Engineer: The target is the DUF2969 domain-containing protein from Vagococcus elongatus.

Target sequence: MNEKEQAKVNKMSKNKNTNKNTEIEVKEFEINKEGKLIPCYELKVGKKIIGTLEETEPKKISVIMDGETAMVVKTVEEGIEAVIRQWNLFQ

Starting nanobody, numbered sequentially along the chain: QVQLVESGGGLVQPGGSLRLSCVDSRSIFSGTSMNWYRQAPGKERELVAALFPGGFLVYADSVKGRFTISRDNAKNTVYLQMRDLKPEDTAVYYCNLGLYYTGGEDPWGQGTQVTVSS

Backbone model:
């Protein structure tokens, strides 16, 4: 039986219900930059925004975390993976 | 080199269910994401669902609540369980591996056709 210290290491307070998967919600929106509408994707886990993607051109997606462009990737999926990697490191 | 094989497509009536499979014969999934895409005639390929390392999931809005992505590591297989299928879901479905695995090769499998029609 795990103890509450799991909130520190294995956090699962309460035998985390969902077994093993965490859904990331992706909300699409657009912003106007220099007269062009730029597709953007807000990534959330629960209520927490964990990153944002901006597709400035085909295959050129800026990954925004903590208000700064952390990297540029070629697909939305790559951007999501990058955000997940950073999120896992700084939980 | 990745070898992905999609299967499980077919003809189904609206409201029906299908389960697609994506088999990775070389057991490499655990280190990268596995994605399902689809492409309907005359439309661009779009992401349907993705399963990322660490158990994180993403679904397209059009399939949320109806499709479930999952995996069976013992069989090196990723599934897309589709329920409440609609004519709009008609497309060729492809599975694909994530960013760092493709190594300069074309990441797409052969695809499996799903047709939802009365």
């Amino acid at each position: 039986m795990n103890e509450k210290e799991q909130a520190k290491v294995n956090k699962m307070s309460k035998n985390k219900n969902t077994n093993k998967n965490t859904e990331i919600e992706v909300k699409e929106f657009e912003i106007n930059k220099e007269g062009k509408l730029i597709p953007c994707y807000e990534l959330k886990v629960g209520k927490k925004i964990i990153g944002t993607l901006e597709e400035t051109e085909p295959k050129k997606i800026s990954v925004i975390m903590d208000g700064e462009t952390a990297m540029v990737v070629k697909t939305v999926e790559e951007g999501i993976e990058a955000v997940i990697r950073q999120w896992n490191l700084f939980q | 080199q990745v070898q992905l094989v999609e299967s499980g497509g077919g003809l189904v009536q609206p409201g029906g269910s299908l389960r697609l499979s994506c088999v990775d014969s070389r057991s490499i999934f655990s280190g990268t994401s596995m994605n399902w895409y689809r492409q309907a005639p005359g439309k661009e390929r779009e992401l349907v669902a993705a399963l990322f390392p660490g158990g994180f999931l993403v679904y397209a809005d059009s399939v949320k609540g109806r499709f479930t992505i999952s995996r069976d590591n013992a069989k090196n297989t990723v599934y897309l369980q589709m329920r409440d299928l609609k004519p709009e879901d008609t497309a060729v479905y492809y599975c694909n591996l994530g960013l760092y695995y493709t190594g300069g090769e074309d990441p797409w499998g052969q695809g499996t056709q799903v047709t939802v029609s009365s």

Analyst: All structures and binding effects here are computed, not measured.

Engineer: In the first round, are the binder mutations S33I, G98T and Y101G likely to hurt the interaction?

Analyst: No, they are predicted to help greatly, and this variant becomes the parent, the design that further mutations build on. The pose shifts. Positions 33 in CDR1 and 98 in CDR3 go from grazing target E81 to grazing E77, and G101 comes near target E78. Binder Y37 and L47 stop packing on E77, but Y59 gains backbone hydrogen bonds with target I24 and V26. Better pairing with that target strand may explain the gain, though no single mutation can be credited.

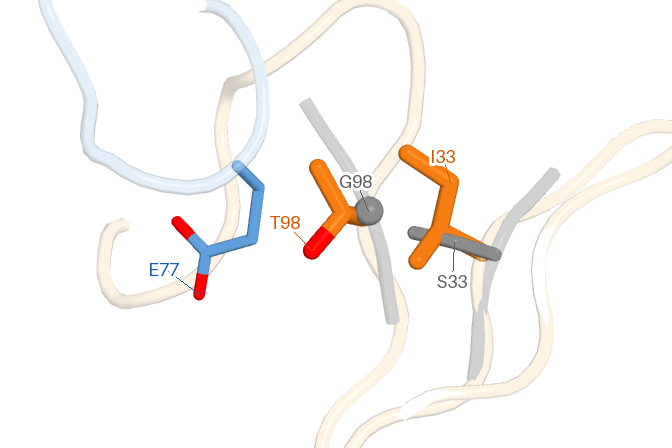
G98T and S33I near target E77, with the old binder laid onto the new pose, old side chains gray, new ones orange and target residues blue. In every panel, a dashed line is a polar contact in that particular model; some don't hold up in repeat predictions, and the text doesn't count them.

Engineer: What would you expect from F52K and F56S?

Analyst: Much weaker predicted binding, so the parent stays. In CDR2, F52 packs on target I80, E81 and I84, and F56 on target T22, I24, I84 and N88. The variant has no reliable placement, plausibly because lysine and serine cannot replace rings covering hydrophobic isoleucines.

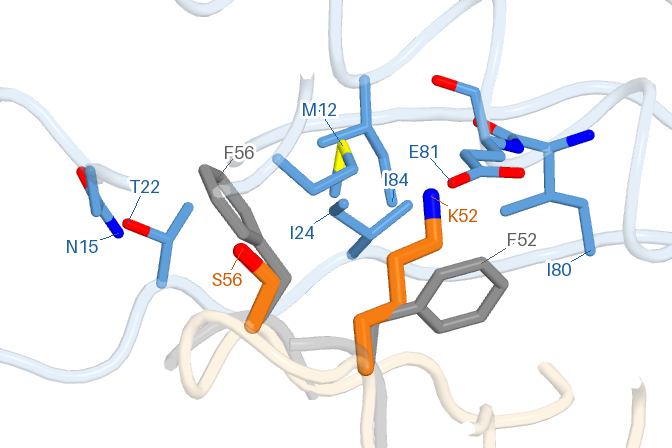
F52K and F56S laid onto the parent's pose, near target I24, I80, E81 and I84.

Engineer: How should M34P with T102N rank against the parent?

Analyst: Above it in predicted binding, making it the new parent. Neither position, in CDR1 or CDR3, holds a steady contact before or after. Framework residue Y37 regains its packing on target E77, but the contacts otherwise leave the gain unexplained.

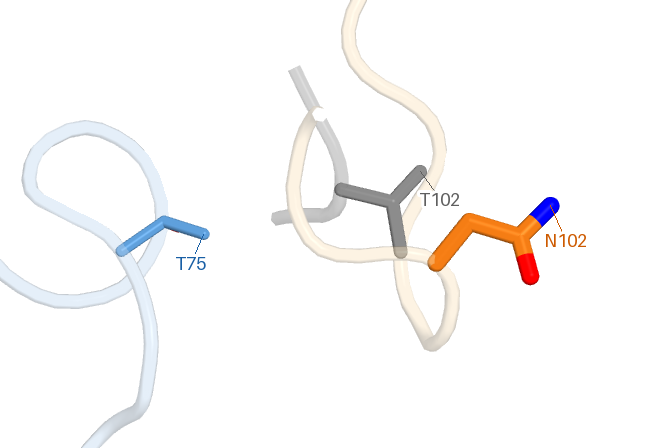
T102N beside target T75.

Engineer: Are F52S and T98L likely to hurt?

Analyst: Yes, the predicted loss is large, and both are dropped. L98 rests on target E77 as threonine did. S52, however, trades broad packing on the target helix at E77, I80, E81 and I84 for a hydrogen bond to E81, and binder V58 leaves target V26. That polar bond probably cannot repay the lost surface.

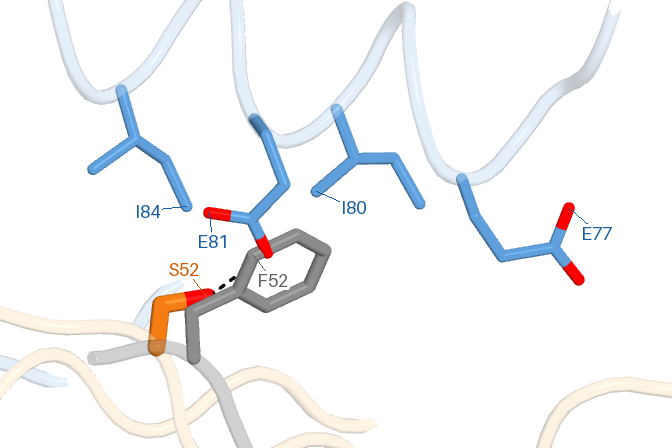
F52S facing target E77, I80, E81 and I84.

Engineer: What should happen with Y100P, N102T and E105Q?

Analyst: Expect stronger binding; this becomes the parent, with threonine restored at 102. Y100's packing on target E81 dwindles to a light touch, and Q105 gives up a salt bridge with target K59. Meanwhile T102 brushes target E78, and binder G101 gains a backbone hydrogen bond to it. Proline may shape CDR3 for that bond, and shedding a negative charge may suit this acidic helix.

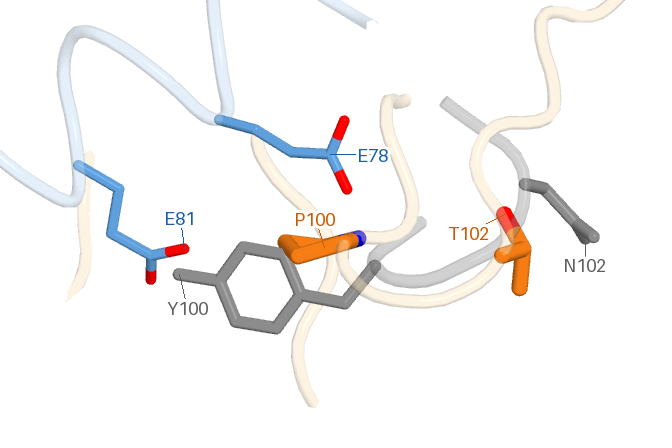
Y100P and N102T near target E78 and E81.

Engineer: Where does G55N with F56Y rank?

Analyst: About level in predicted binding, so the parent stands. N55 preserves the backbone bond with target T22 and adds packing on N21. Y56 keeps phenylalanine's contacts, reaches target W87 and hydrogen-bonds to N88. The ring seems to keep doing its job, with no net benefit from the extras.

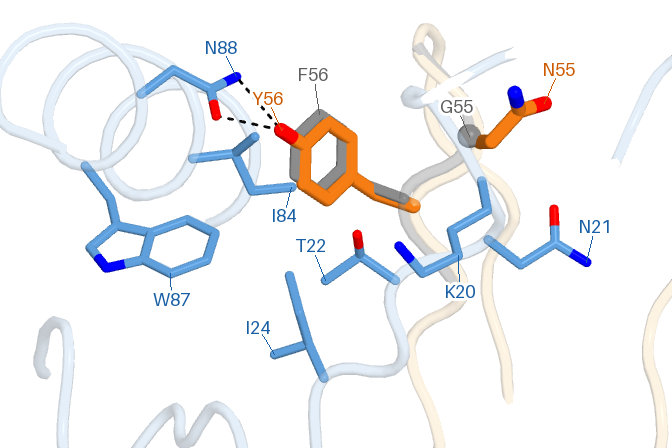
G55N and F56Y among target N21, T22, I24, I84, W87 and N88.

Engineer: Would N35M and F56L harm the interaction?

Analyst: Yes, severely in the prediction, so neither is kept. M35 in CDR1 still packs on target E77, but L56 retains only target T22, losing I24, I84 and N88. Binder I33 and F52 also come off E77. Leucine is hydrophobic, yet apparently lacks the reach to span strand and helix.

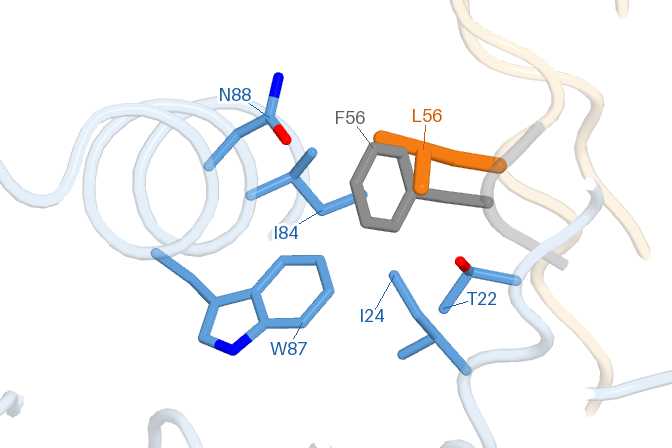
F56L with target T22, I24, I84 and N88.

Engineer: What do you expect from F29L, F52Y and D106T?

Analyst: Roughly unchanged predicted binding, and no new parent. Positions 29 and 106 remain without steady contacts. Y52 still covers target I80, E81 and I84 and hydrogen-bonds to the backbone of E77, while binder I33, N35 and Y37 stop packing on E77. Keeping a ring at 52 probably preserves what matters.

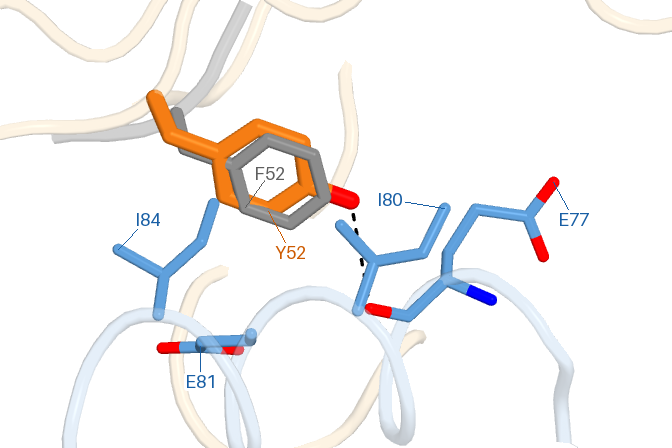
F52Y against target E77, I80, E81 and I84.

Engineer: How do P53D, G101Q and G103D together compare with the parent?

Analyst: They are predicted to be level with it and are not carried forward. Position 53 swaps a faint contact with target E81 for one with M12. Q101 keeps the backbone bond to target E78, and D103, formerly a glycine skimming the surface, forms a salt bridge with target K74. Such peripheral charge pairs often add little, since water competes for them.

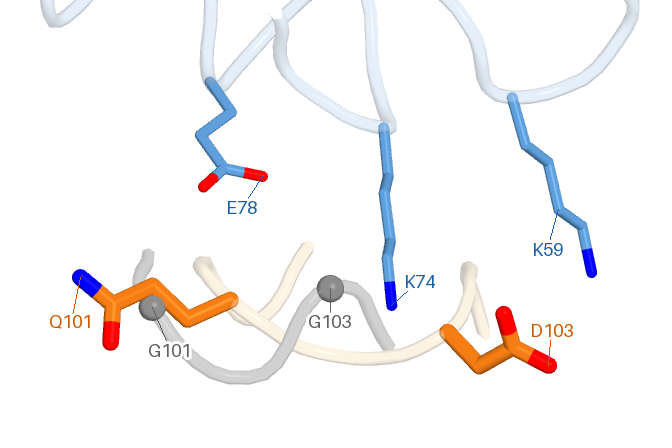
G101Q and G103D near target K59, K74 and E78.

Engineer: Is G55T with V58M likely to be harmful?

Analyst: Yes, predicted binding falls sharply, and the parent is retained. T55 adds a hydrogen bond to the backbone of target K20. But V58 nestles against target I24, V26 and I80, whereas M58 meets only V26, and binder Y59 loses its backbone bond with I24. Methionine may fit this hydrophobic patch poorly and disturb the strand pairing.

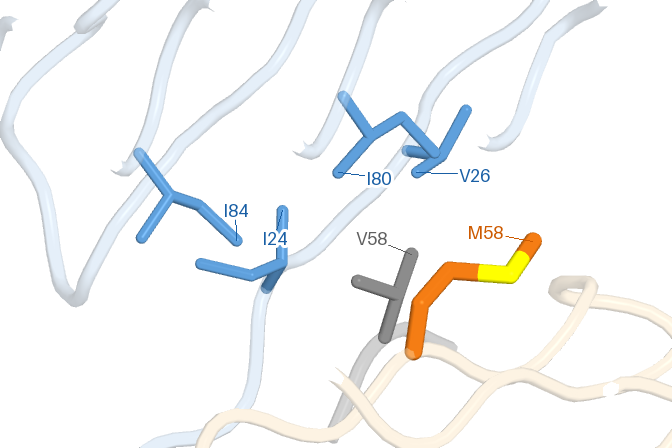
V58M beside target I24, V26, I80 and I84.

Engineer: What would V58Y, P100K and G101H do?

Analyst: Expect far weaker binding, so they are discarded. No dependable pose emerges to compare with V58's packing or G101's bond to target E78. Tyrosine may be too bulky for valine's site, although the CDR3 mutations could also be responsible.

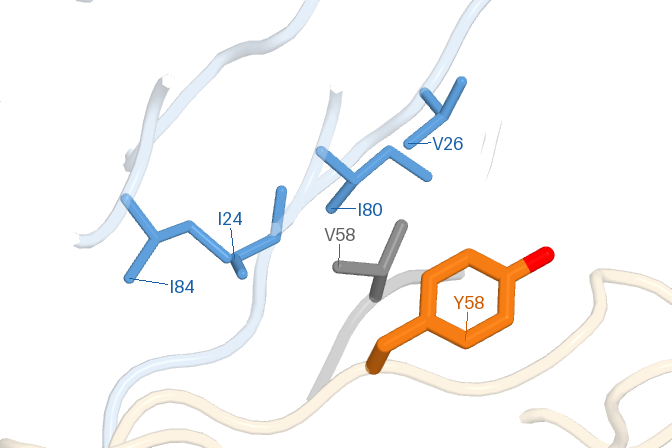
V58Y with target I24, V26, I80 and I84.

Engineer: Where would you place G55S, V58I and Y59F?

Analyst: Below the parent in predicted binding, so they are left behind. Each keeps its predecessor's contacts, and S55 adds packing on target N21. Elsewhere, binder F56 slips off target I24 and N88, and T98 loses a hydrogen bond to target E77. Even conservative changes here may displace neighbours.

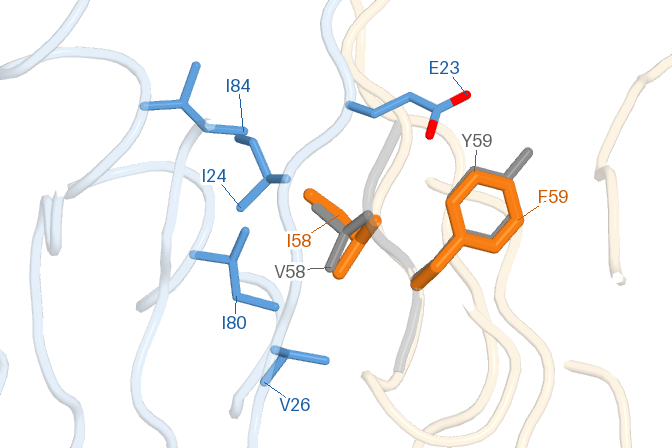
V58I and Y59F near target E23, I24, V26 and I80.

Engineer: Should F56Q, T98R and P100R hurt?

Analyst: Yes, the model predicts a heavy loss, and the parent holds. Q56 keeps target I24 and I84 and hydrogen-bonds to N88, but loses T22. R98 turns threonine's hydrogen bond with target E77 into a salt bridge, while R100 only grazes target E81. Binder I33, N35 and F52 all lose E77 packing. Complementary charge seemingly cannot offset the missing ring and looser fit.

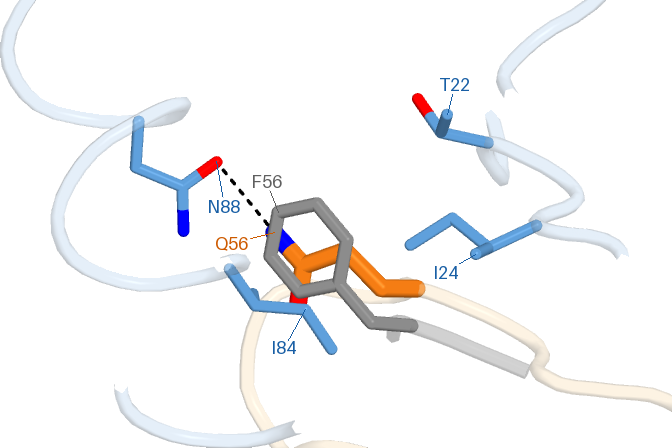
F56Q among target T22, I24, I84 and N88.

Engineer: What do you anticipate for N35R, F52H and G54Q?

Analyst: Predicted binding is about the same, leaving the parent in place. R35 stays on target E77 and adds a salt bridge with E81, and position 54, previously free, hydrogen-bonds to target N88. The smaller H52 ring holds target E81 and I84 but loses E77 and I80. The gains and losses may cancel.

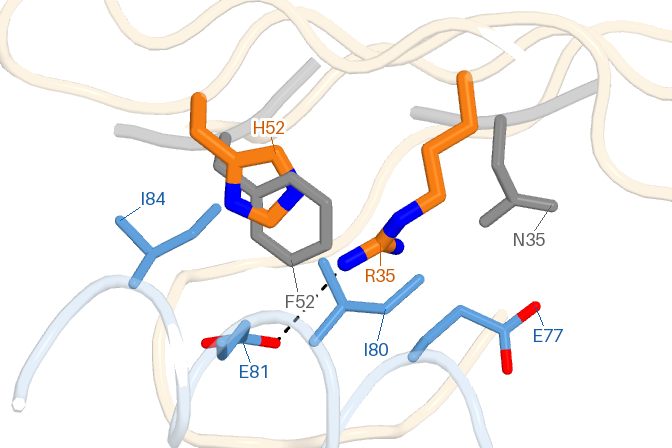
N35R and F52H near target E77, I80, E81 and I84.

Engineer: How does G55H with Y59N rank?

Analyst: Far below the parent in the prediction, so it is set aside. Position 55 loses its backbone bond with target T22, and position 59 loses those with target I24 and V26, along with packing on E23. The strand pairing loosens at both ends, which probably explains the drop.

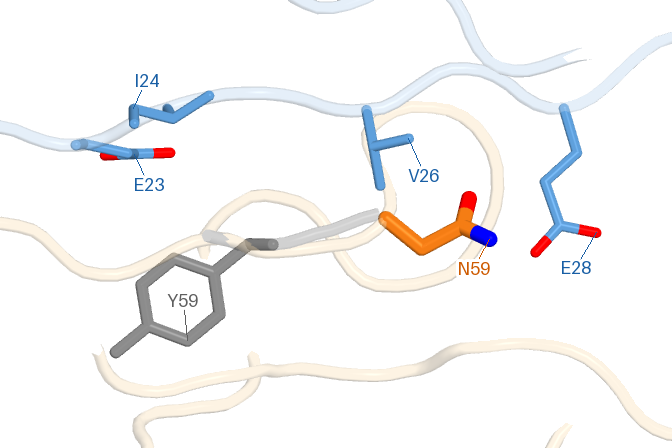
Y59N beside target E23, I24, V26 and E28.

Engineer: Are F52P, F56L and T98P likely to weaken the interaction?

Analyst: Yes, drastically by prediction, and none is adopted. The variant finds no convincing pose. It lacks both rings that cover target I84, and the hydroxyl at 98 available to target E77. The prolines may also distort the backbone.

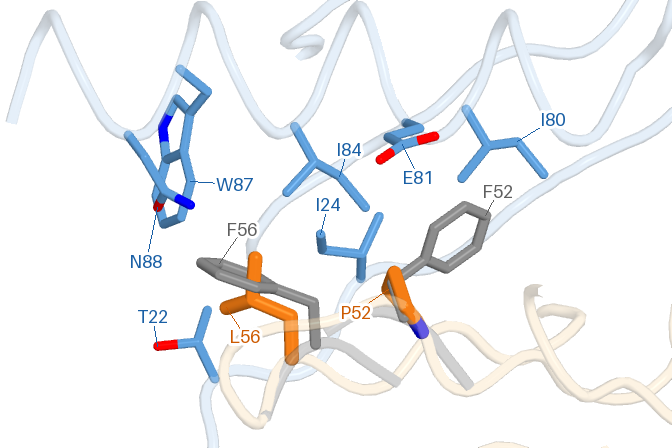
F52P and F56L with target I24, I80, E81 and I84.

Engineer: What would come of N35Q, F56Y and G103H?

Analyst: Expect weaker binding, so the parent continues. Q35 still packs on target E77, Y56 again reaches target W87 and bonds to N88, and H103 gains contacts with target K74 and E78. However, binder I33 and Y37 lose E77 packing, and L47 loses its backbone hydrogen bond to target E28. Since F56Y appeared in a level variant earlier, the other mutations are likelier causes.

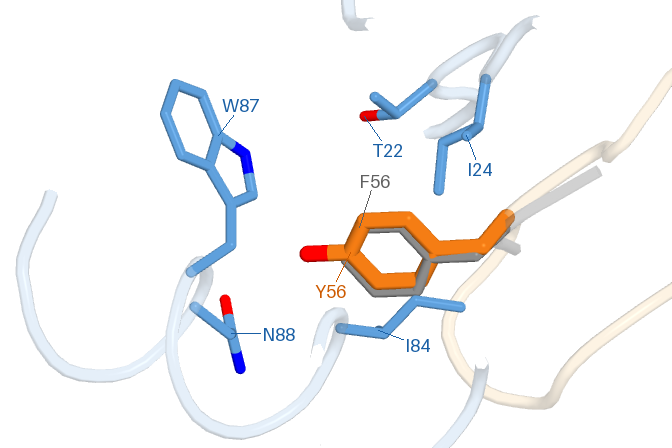
F56Y among target T22, I24, I84, W87 and N88.

Engineer: Where does L57Y with Y59N stand?

Analyst: Below the parent in predicted binding, and it is not kept. Both positions retain their backbone bonds, so N59 does not necessarily break the pairing. Y57 extends leucine's packing from target N21 to T22 and E23, while binder F52 loses target E77. These contacts do not clearly explain the decline.

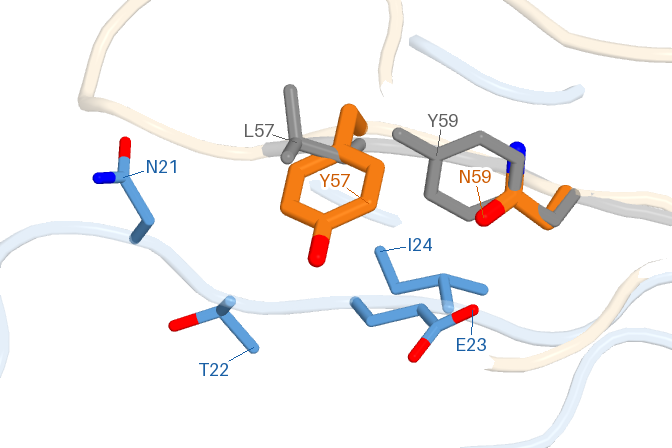
L57Y and Y59N along target N21, T22, E23 and I24.

Engineer: Would P53A, P100L and G101D be damaging?

Analyst: Yes, predicted binding is much weaker, so the parent remains. A53 only brushes target I84, and L100 packs on target E81, which proline merely grazed. D101 loses the backbone bond to target E78, and binder N35 leaves target E77. Glutamine kept that bond, so aspartate's charge near the glutamates, or losing P100, is more suspect than losing glycine.

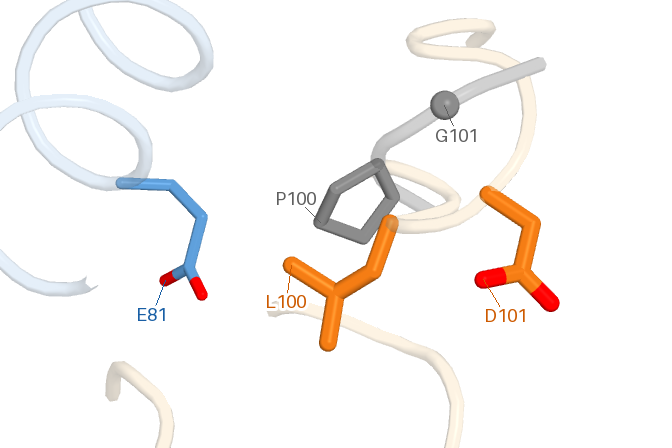
P100L and G101D near target E81, with the old binder laid onto the new pose.

Engineer: Which design is best overall, and what does this target want?

Analyst: The fifth round's design, predicted to bind far better than the start, with a confidently modelled interface. It carries S33I, M34P, G98T, Y100P, Y101G and E105Q.

Final sequence: QVQLVESGGGLVQPGGSLRLSCVDSRSIFSGTIPNWYRQAPGKERELVAALFPGGFLVYADSVKGRFTISRDNAKNTVYLQMRDLKPEDTAVYYCNLTLPGTGGQDPWGQGTQVTVSS

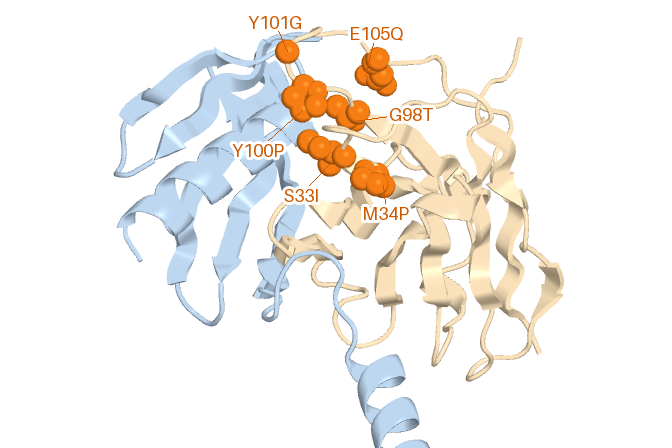
The final complex, with the target pale blue, the binder pale orange and side chains that differ from the start as orange spheres.

Analyst: The predictions favor a binder that pairs with the target's strand while covering the neighbouring helix. Binder G55, L57, Y59 and D61 make backbone bonds with target T22, I24 and V26. Beside them, position 58 appears to need a compact hydrophobic side chain against target I24, V26 and I80; no variant replacing valine matches the parent. Glycine or asparagine looks safest at 55, and tyrosine at 59.

They also favor rings at binder 52 and 56, over target I80, I84 and I24. Phenylalanine suits both, tyrosine appears tolerated, and histidine passes at 52 in one combination. On the helix's acidic stretch, uncharged binder residues I33, N35, Y37 and T98 surround target E77, and the backbone of G101 bonds to E78.

Although the mutations were never tried singly, the predictions argue against nonaromatic residues at 52 or 56, bulk at 58, loosened strand pairing and probably negative charge at 101. Extra salt bridges and side-chain hydrogen bonds bring no predicted gain by their mere presence, so preserving the backbone pairing and hydrophobic fit comes first.